# Mutating a Minibinder Against C1q-Binding Protein

The target is complement component 1 Q subcomponent-binding protein, an acidic, chiefly mitochondrial protein, here in a mammalian form.

Target sequence: MLGCLLGDKAFVEFLTDEIKEEKKIQKHKSLPKMSGNWELEVNGTEAKLSRKVAGEKITVTFNINNSIPPTFGGGEEEPSQDQKTEEQEPELTSTPNFVVEVTKSDGKKTLVLDCHYPEDEFGNEEDSDIFSIKEVSFQATGDSEWRDTNYTLNTDSLDWALYDHLMDFLEDRGVDNNFADELVELSTALEHQEYITFLEDLKGFVKSQ

The site includes two helical stretches of the target, one bearing E18, E21, E22 and I25, the other D181, E185, T188, E191, H192 and Y195. Loops containing K27, L92, T93 and F122 border them. The binder has 75 residues and three helices.

Starting binder sequence: PAHLTEKEREREARQTGFLYRLLEYLARAYKTGDSPEDIQLIRDRAERKMAQAMPGARERAQRMLDTVLRKAAAQ

Backbone model:
């Protein structure tokens, strides 16, 4: 007899129906493609986009588990009940932090840029910048174990001319606002695939003897 | 509306979160130009779940649905 409890049978039937509903959304879709000849590698919740340009290797790594936490009603709940929220819209998506790595063909160092989406959706609508650079560092190419001994440049109070040059540097390599918009779409699709996989695994677990 | 216990507030918040996920599917379907039939399937599922939700969750989801439809009409 599958499952020793009537609740487990109902749970399996519920999961079967919910998986079916989730798959209807995907039935005619492949993963969104990134503009600019990016090659995608996925390992569980971690995704890596890579391309080569002008003798450089550009790698963008993100993890769908590292999304910005959702907010409900425009922030933390009750302390701000007096604030009218008519201008604030609900969070429609979660966005992952992502790490850009740039390696020159002759270089022994990799430039590492830690990038974040803003948490405030209102700022996104007024600003042309969809993401920001938060930290910049160098690492030995292929060696990430020395992070605690490497200088990390924090951009919070960086000379704006230097910051602007760093943003231009990314843009010239294909990491721009269009890339950041497409990345959200890809991250959302990947999370949906993982969600369905998890539901299928949960169904199998509840059914197992 | 009656006062909610802490557990009822948590349940309402979880319902709201799931409804937002369904409405995010709808928003993305408009953005990607899905067929009217596929859009309607997504919308029907969301509205069925909204009808089963606590009133506060349904009201919040309705506001998001209205936003999604307004943005879709402006494309």
């Amino acid at each position: 007899m599958l499952g020793c409890l009537l609740g487990d049978k109902a749970f399996v039937e519920f999961l079967t129906d919910e998986i079916k509903e989730e798959k209807k959304i995907q039935k005619h879709k492949s993963l969104p493609k990134m503009s600019g000849n990016w090659e995608l590698e996925v390992n569980g919740t971690e995704a890596k986009l890579s391309r080569k340009v002008a003798g450089e290797k550009i790698t963008v790594t993100f993890n769908i588990n590292n999304s910005i936490p959702p907010t409900f009603g425009g922030g933390e709940e009750e302390p701000s009940q007096d604030q009218k929220t008519e201008e604030q819209e609900p969070e429609l998506t979660s966005t992952p932090n992502f790490v850009v790595e740039v390696t020159k063909s002759d270089g022994k160092k990799t430039l590492v840029l830690d990038c974040h989406y803003p948490e405030d959706e209102f700022g996104n609508e007024e600003d042309s910048d969809i993401f920001s650079i938060k930290e910049v560092s160098f690492q030995a190419t292929g060696d990430s174990e020395w992070r605690d001994t490497n200088y990390t440049l924090n951009t919070d109070s960086l000379d704006w001319a230097l910051y602007d040059h760093l943003m231009d540097f990314l843009e010239d390599r294909g990491v721009d606002n269009n890339f950041a918009d497409e990345l959200v779409e890809l991250s959302t699709a990947l999370e949906h695939q993982e969600y369905i996989t998890f539901l299928e695994d949960l169904k199998g677990f509840v059914k197992s003897q | 509306p009656a006062h909610l216990t802490e557990k009822e507030r948590e349940r309402e918040a979880r319902q709201t979160g799931f409804l937002y996920r369904l409405l995010e599917y709808l928003a993305r379907a408009y953005k990607t130009g899905d067929s009217p039939e596929d859009i309607q399937l997504i919308r029907d599922r969301a509205e069925r779940k909204m009808a089963q939700a606590m009133p506060g969750a349904r009201e919040r989801a309705q506001r998001m649905l209205d936003t999604v439809l307004r943005k879709a009409a402006a494309q």

All structures are computed, and computation rather than experiment decides whether a mutation strengthens, weakens or maintains binding. Each design is built from and compared with the baseline, the best sequence so far. Below, residues belong to the binder unless assigned to the target.

## E24I

With E24I in helix 1, the design ranks better than the starting sequence. Glutamate rested against target T93, whereas isoleucine meets target S94, and the binder shifts. Y25 leaves target E22 to pack against target T188 and hydrogen-bond to target E191, while K31 loses its salt bridge to target E185. Removing a negative charge near an acidic surface may help, though the shift complicates that inference. E24I enters the baseline.

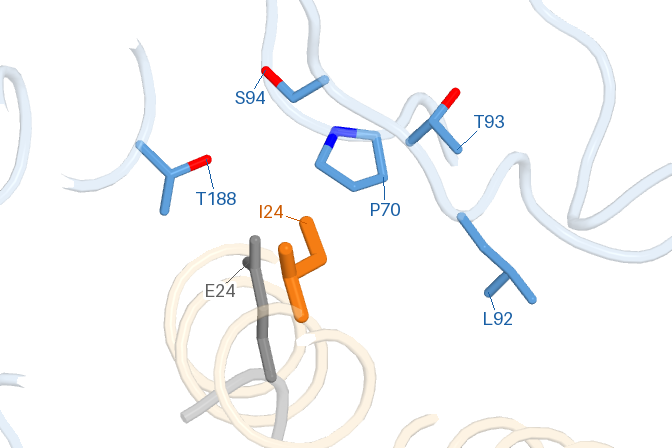
E24I, with the old side chain in gray, the new one in orange, and target residues including L92, T93 and S94 in blue. Dashes in these pictures mark polar contacts in a single prediction; the text goes by what most predictions agree on, which may be fewer bonds.

## Y25N

Y25N, also in helix 1, sharply decreases predicted affinity. Tyrosine lies against target I25, T188 and H192 and hydrogen-bonds to target E191. Asparagine is probably too short to span these residues, and the binder can no longer be placed reliably.

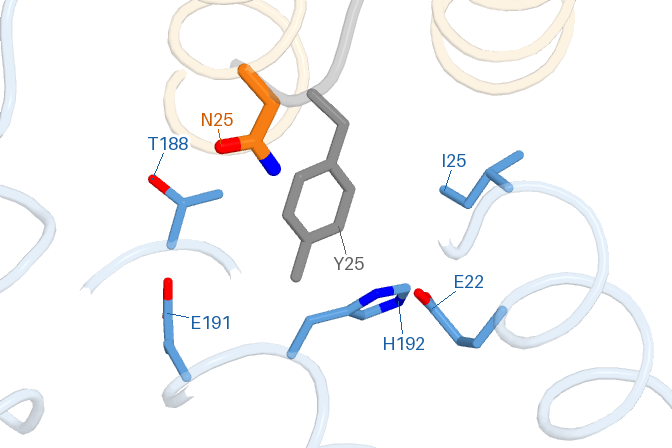
Y25N among target I25, T188, E191 and H192.

## R21V/R28T

The helix 1 pair R21V/R28T ranks far lower. In the baseline, R21 leans on target Y195, while R28 touches target V184 and forms a salt bridge with target E185. The variant has no dependable bound structure. Lost reach and positive charge are plausible causes, but the two mutations cannot be judged separately.

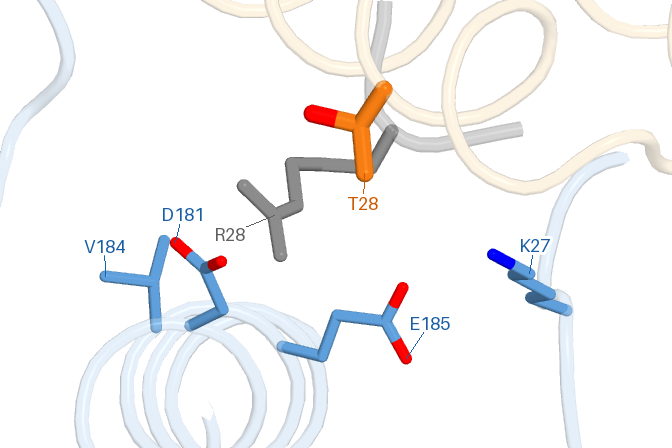
R28T near target D181, V184 and E185.

## K71E

Reversing a charge in helix 3 with K71E makes the design rank worse. Lysine only grazes target E121, yet with glutamate the docking becomes uncertain. Repulsion from this acidic loop is a reasonable explanation, since charges interact even without close packing.

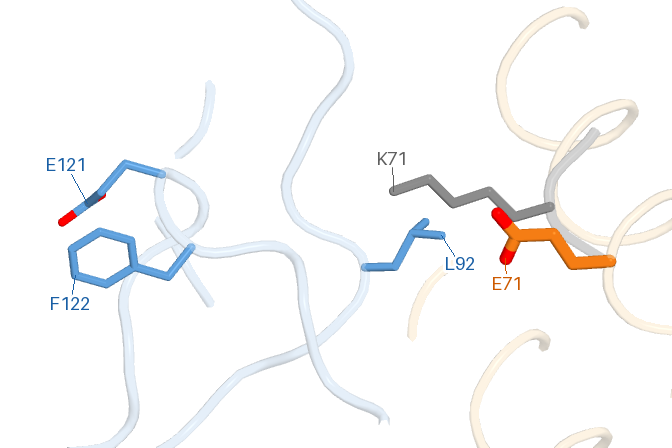
K71E beside target L92, E121 and F122.

## Y25N/K31R

Predicted affinity decreases steeply with Y25N/K31R. Both positions lie in helix 1, where Y25 contacts the target helices and K31 pairs with target D181. Arginine could in principle keep that salt bridge, but no trustworthy complex emerges. Y25N alone suffices for a large loss, and K31R does not rescue it.

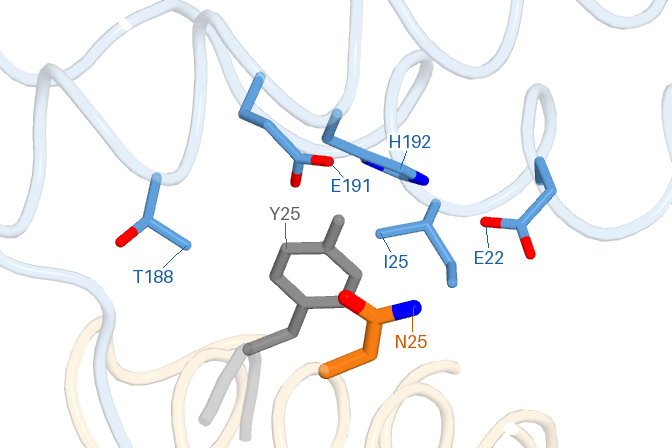
Y25N from the double mutation, with target I25, T188 and H192.

## L41Y

L41Y, in helix 2, ranks below the baseline. Leucine makes only glancing contact with target K24 and I25. A larger aromatic side chain may fit poorly there, although the variant's placement is too uncertain to show a clash.

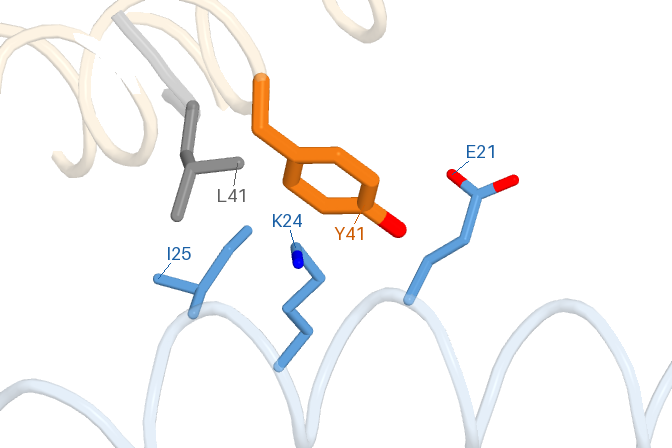
L41Y next to target E21, K24 and I25.

## G17I/R21Y

Combining G17I and R21Y in helix 1 gives a design that ranks far worse. G17 previously brushed target F72, and R21 lay against target Y195. The replacements have no reliably modelled contacts. Added bulk at position 17, lost charge at position 21, or both could be responsible.

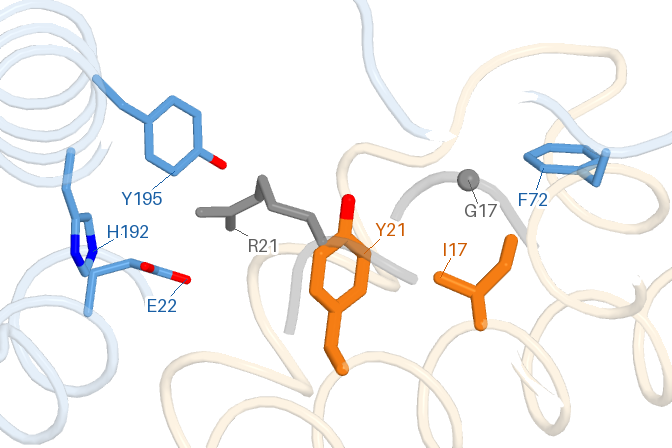
G17I/R21Y laid onto the earlier design's pose, with target E22, F72, H192 and Y195.

## A13I/Y25I

A13I/Y25I, again in helix 1, ranks much lower. A13 has no consistent partner, whereas Y25 reaches both helical stretches of the site. The variant lacks a well-defined binding mode. The result suggests that hydrophobicity alone cannot replace the tyrosine ring, though A13I may contribute.

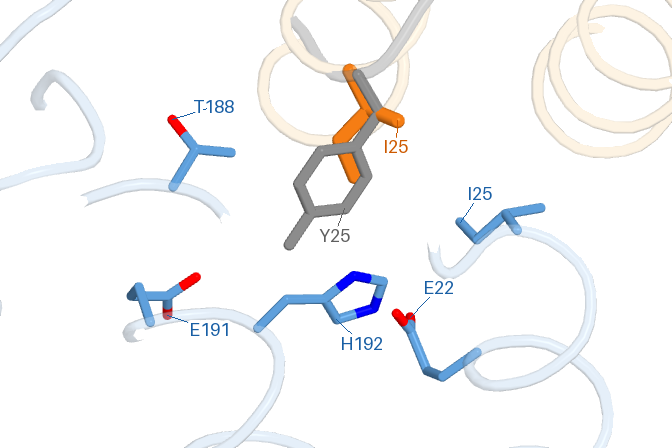
Y25I facing target I25, T188, E191 and H192.

## T16I/R45Y

T16I/R45Y leaves predicted affinity essentially unchanged. In helix 1, I16 packs against target F72, which threonine only skimmed. In helix 2, Y45 replaces arginine's salt bridges to target E18 and E22 with hydrogen bonds and preserves the packing on target E21, E22 and I25. Tyrosine may be an adequate substitute, or the mutations may offset each other. Neither is carried forward.

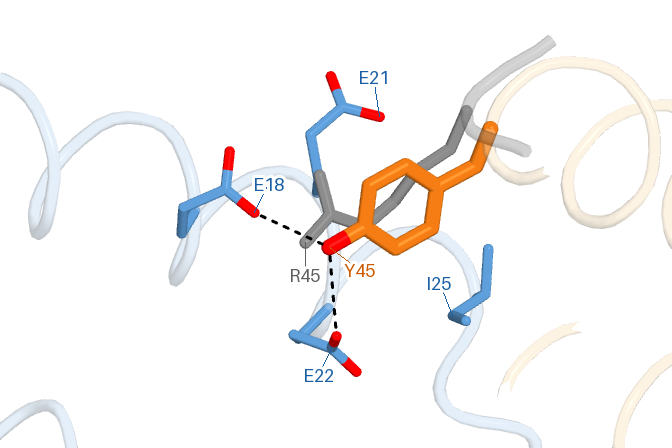
R45Y alongside target E18, E21, E22 and I25.

## L41A/K71R

The design carrying L41A/K71R ranks far worse. L41 in helix 2 lightly touches target K24 and I25, as K71 in helix 3 does target E121. These faint contacts do not explain so large a loss, and the variant cannot be docked with confidence.

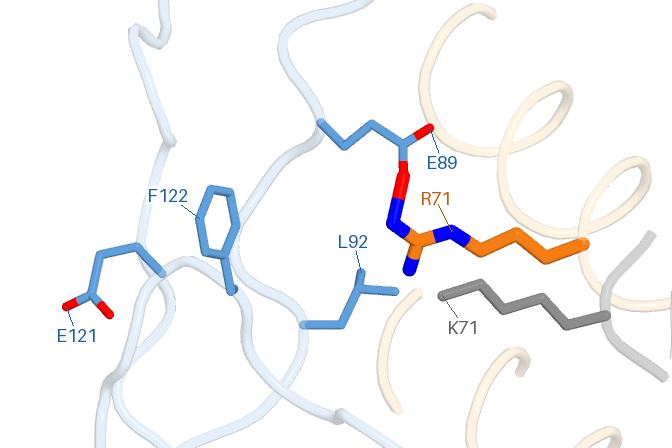
K71R near target E89, L92, E121 and F122.

## R43L

Predicted affinity decreases with R43L in helix 2. Arginine has no persistent target contact, and the leucine variant has no reliable placement, so the contacts offer no explanation. An effect on the binder's fold or net charge is possible.

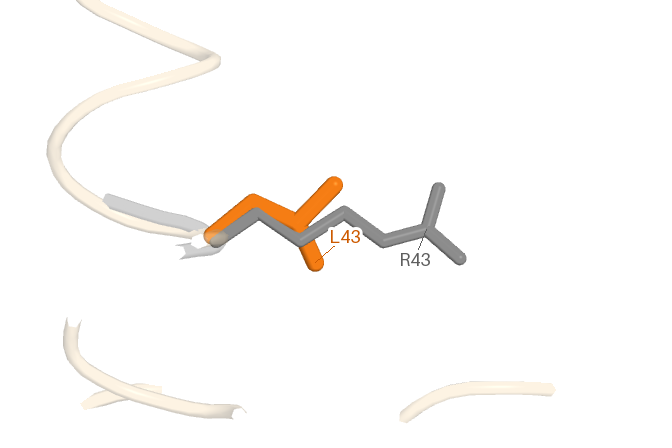
R43L, with no target residue close enough to be drawn.

## I42W

I42W, in helix 2, ranks far below the baseline. Isoleucine makes a hydrophobic contact with target I25, while tryptophan leaves the bound arrangement unresolved. The indole ring is probably too large for this space.

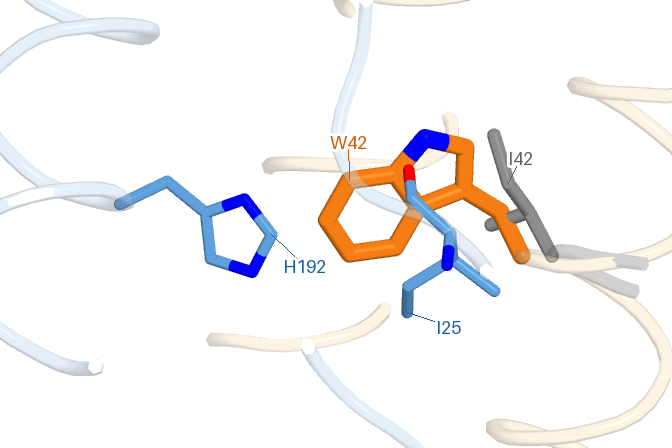
I42W beside target I25 and H192.

## R28L/T32L/M64G

R28L/T32L/M64G greatly increases predicted affinity. In helix 1, L28 packs against target E185 and T188, replacing arginine's salt bridge to target E185. L32 stays against target E185 but loses threonine's hydrogen bond to target K27. In helix 3, G64 only grazes target E89 and L92, where methionine packed against the latter.

Elsewhere, I24 gains contact with target I68 and L92, and Y25 loses its hydrogen bond to target E191. Better nonpolar packing along helix 1 may outweigh the lost polar bonds, but no single mutation can take the credit. All three join E24I in the baseline.

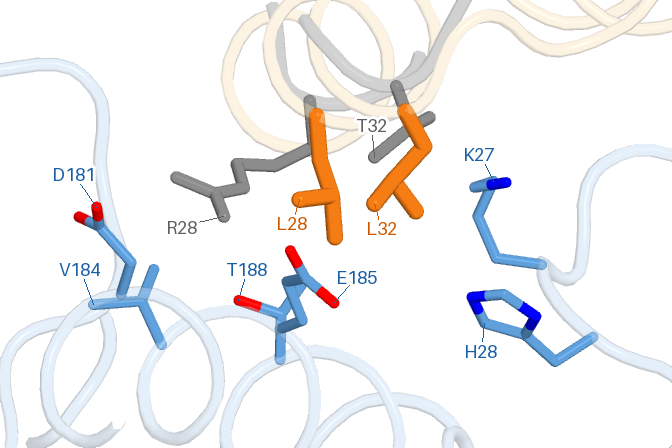
R28L and T32L with target K27, V184, E185 and T188.

## Y25N

On the updated baseline, Y25N ranks far lower. Asparagine scarcely reaches target T188 and H192 and misses target I25, all of which tyrosine packed against. R21 also loses a salt bridge to target E191, and I24 parts from target I68 and P69. Because this baseline already lacks the Y25 hydrogen bond, ring packing appears to be what matters.

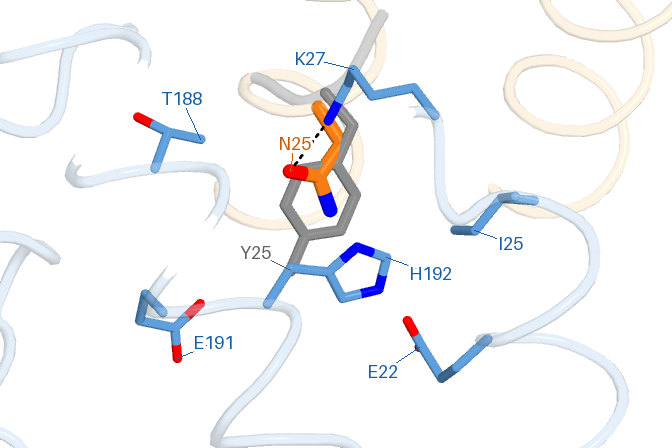
Y25N surrounded by target I25, K27, T188, E191 and H192.

## A2S/L28Y

The pair A2S/L28Y ranks worse. Position 2, in a loop, has no stable target contact with either side chain. Y28 retains leucine's contact with target T188 but loses target E185, and I24 leaves target I68. A poorer fit of the ring at position 28 is the likelier cause, though it is not isolated.

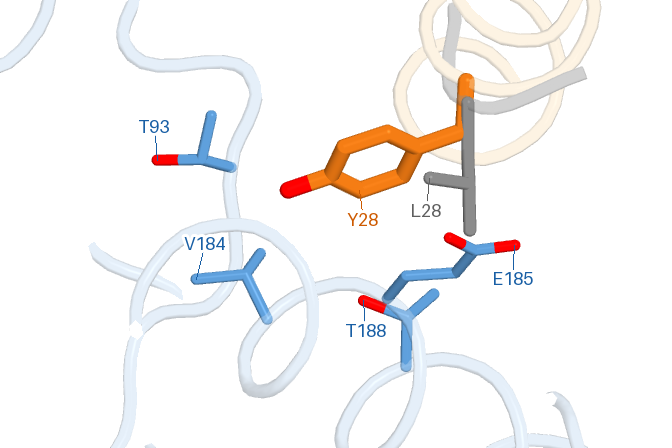
L28Y near target T93, V184, E185 and T188.

## L22E/L41F/V68L

With L22E/L41F/V68L, one mutation in each helix, predicted affinity decreases greatly. The original residues make marginal contacts: L22 with target E22 and I25, L41 with target K24 and I25, and V68 with target L92. No dependable complex is obtained. Glutamate near target E22 could be repelled, and the larger side chains could disturb packing.

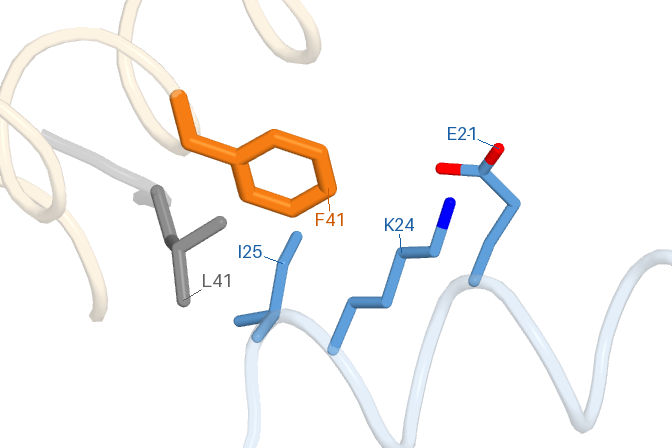
L41F next to target E21, K24 and I25.

## G17L/R63H/K71Y

G17L/R63H/K71Y ranks lower. In helix 1, L17 packs against target P69, whereas glycine brushed target T71. In helix 3, H63 remains loosely near target E89, and Y71 trades lysine's salt bridge with target E91 for contact with target F122. The added packing may not compensate for the lost positive charge.

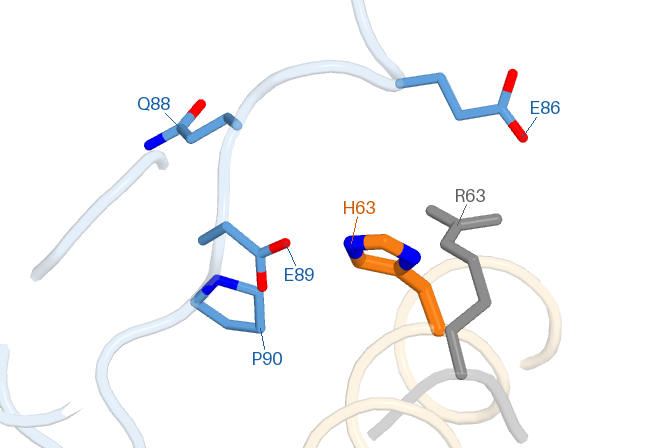
R63H beside target E86, Q88, E89 and P90.

## I24H/L32T

I24H/L32T, in helix 1, ranks higher. The binder shifts, and H24 keeps isoleucine's contact with target T93, gives up target I68, P69 and L92, and hydrogen-bonds to target T188. Restored T32 regains its hydrogen bond to target K27 while staying against target E185. These polar partners plausibly favor side chains that both pack and hydrogen-bond, although the individual effects are unknown. Both mutations are kept.

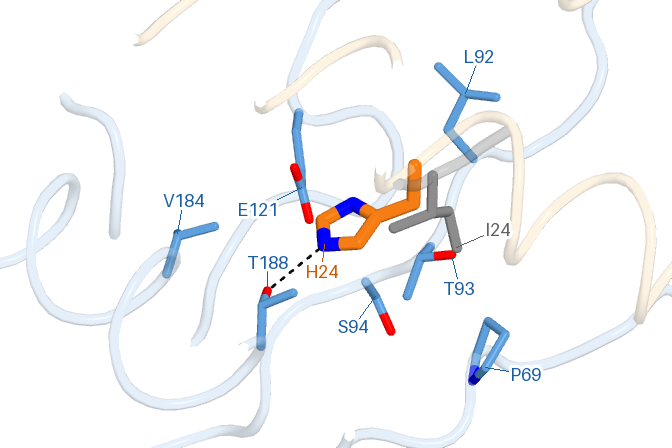
I24H among target P69, L92, T93 and T188.

## What the target wants from a binder

The best design overall is E24H/R28L/M64G, with position 32 back to its original threonine. It ranks far better than the start, and its interface is predicted with confidence.

Final binder sequence: PAHLTEKEREREARQTGFLYRLLHYLALAYKTGDSPEDIQLIRDRAERKMAQAMPGARERAQRGLDTVLRKAAAQ

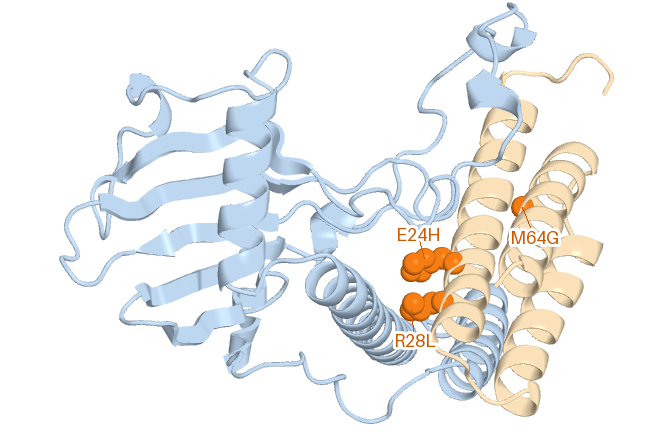
The whole final complex, with the target pale blue, the binder pale orange, and the changes E24H, R28L and M64G as orange spheres.

The predictions favor close packing along helix 1. The clearest preference is for tyrosine at position 25, against target I25, T188 and H192. Around it, the best design places histidine at 24, hydrogen-bonded to target T188, leucine at 28 against target E185 and T188, and threonine at 32, hydrogen-bonded to target K27. These three choices, like glycine at 64, are supported only in combination. In helix 2, position 42 favors isoleucine over bulky tryptophan against target I25.

Positive side chains complement the surrounding acids. R21 pairs with target E191, K31 with target D181, and R70 and K71 with target E89 and D120, respectively. R45, R48 and K49 cover target E18, E21 and E22, although tyrosine at 45 is tolerated alongside T16I.

The predictions disfavor shrinking Y25, placing glutamate at 24 or 71, and replacing R43 with leucine. They also argue against aromatic bulk at 41, 42 and probably 28. Every design that alters G17, R21 or L41 ranks lower, mostly with other mutations present, so retaining those residues is the cautious choice.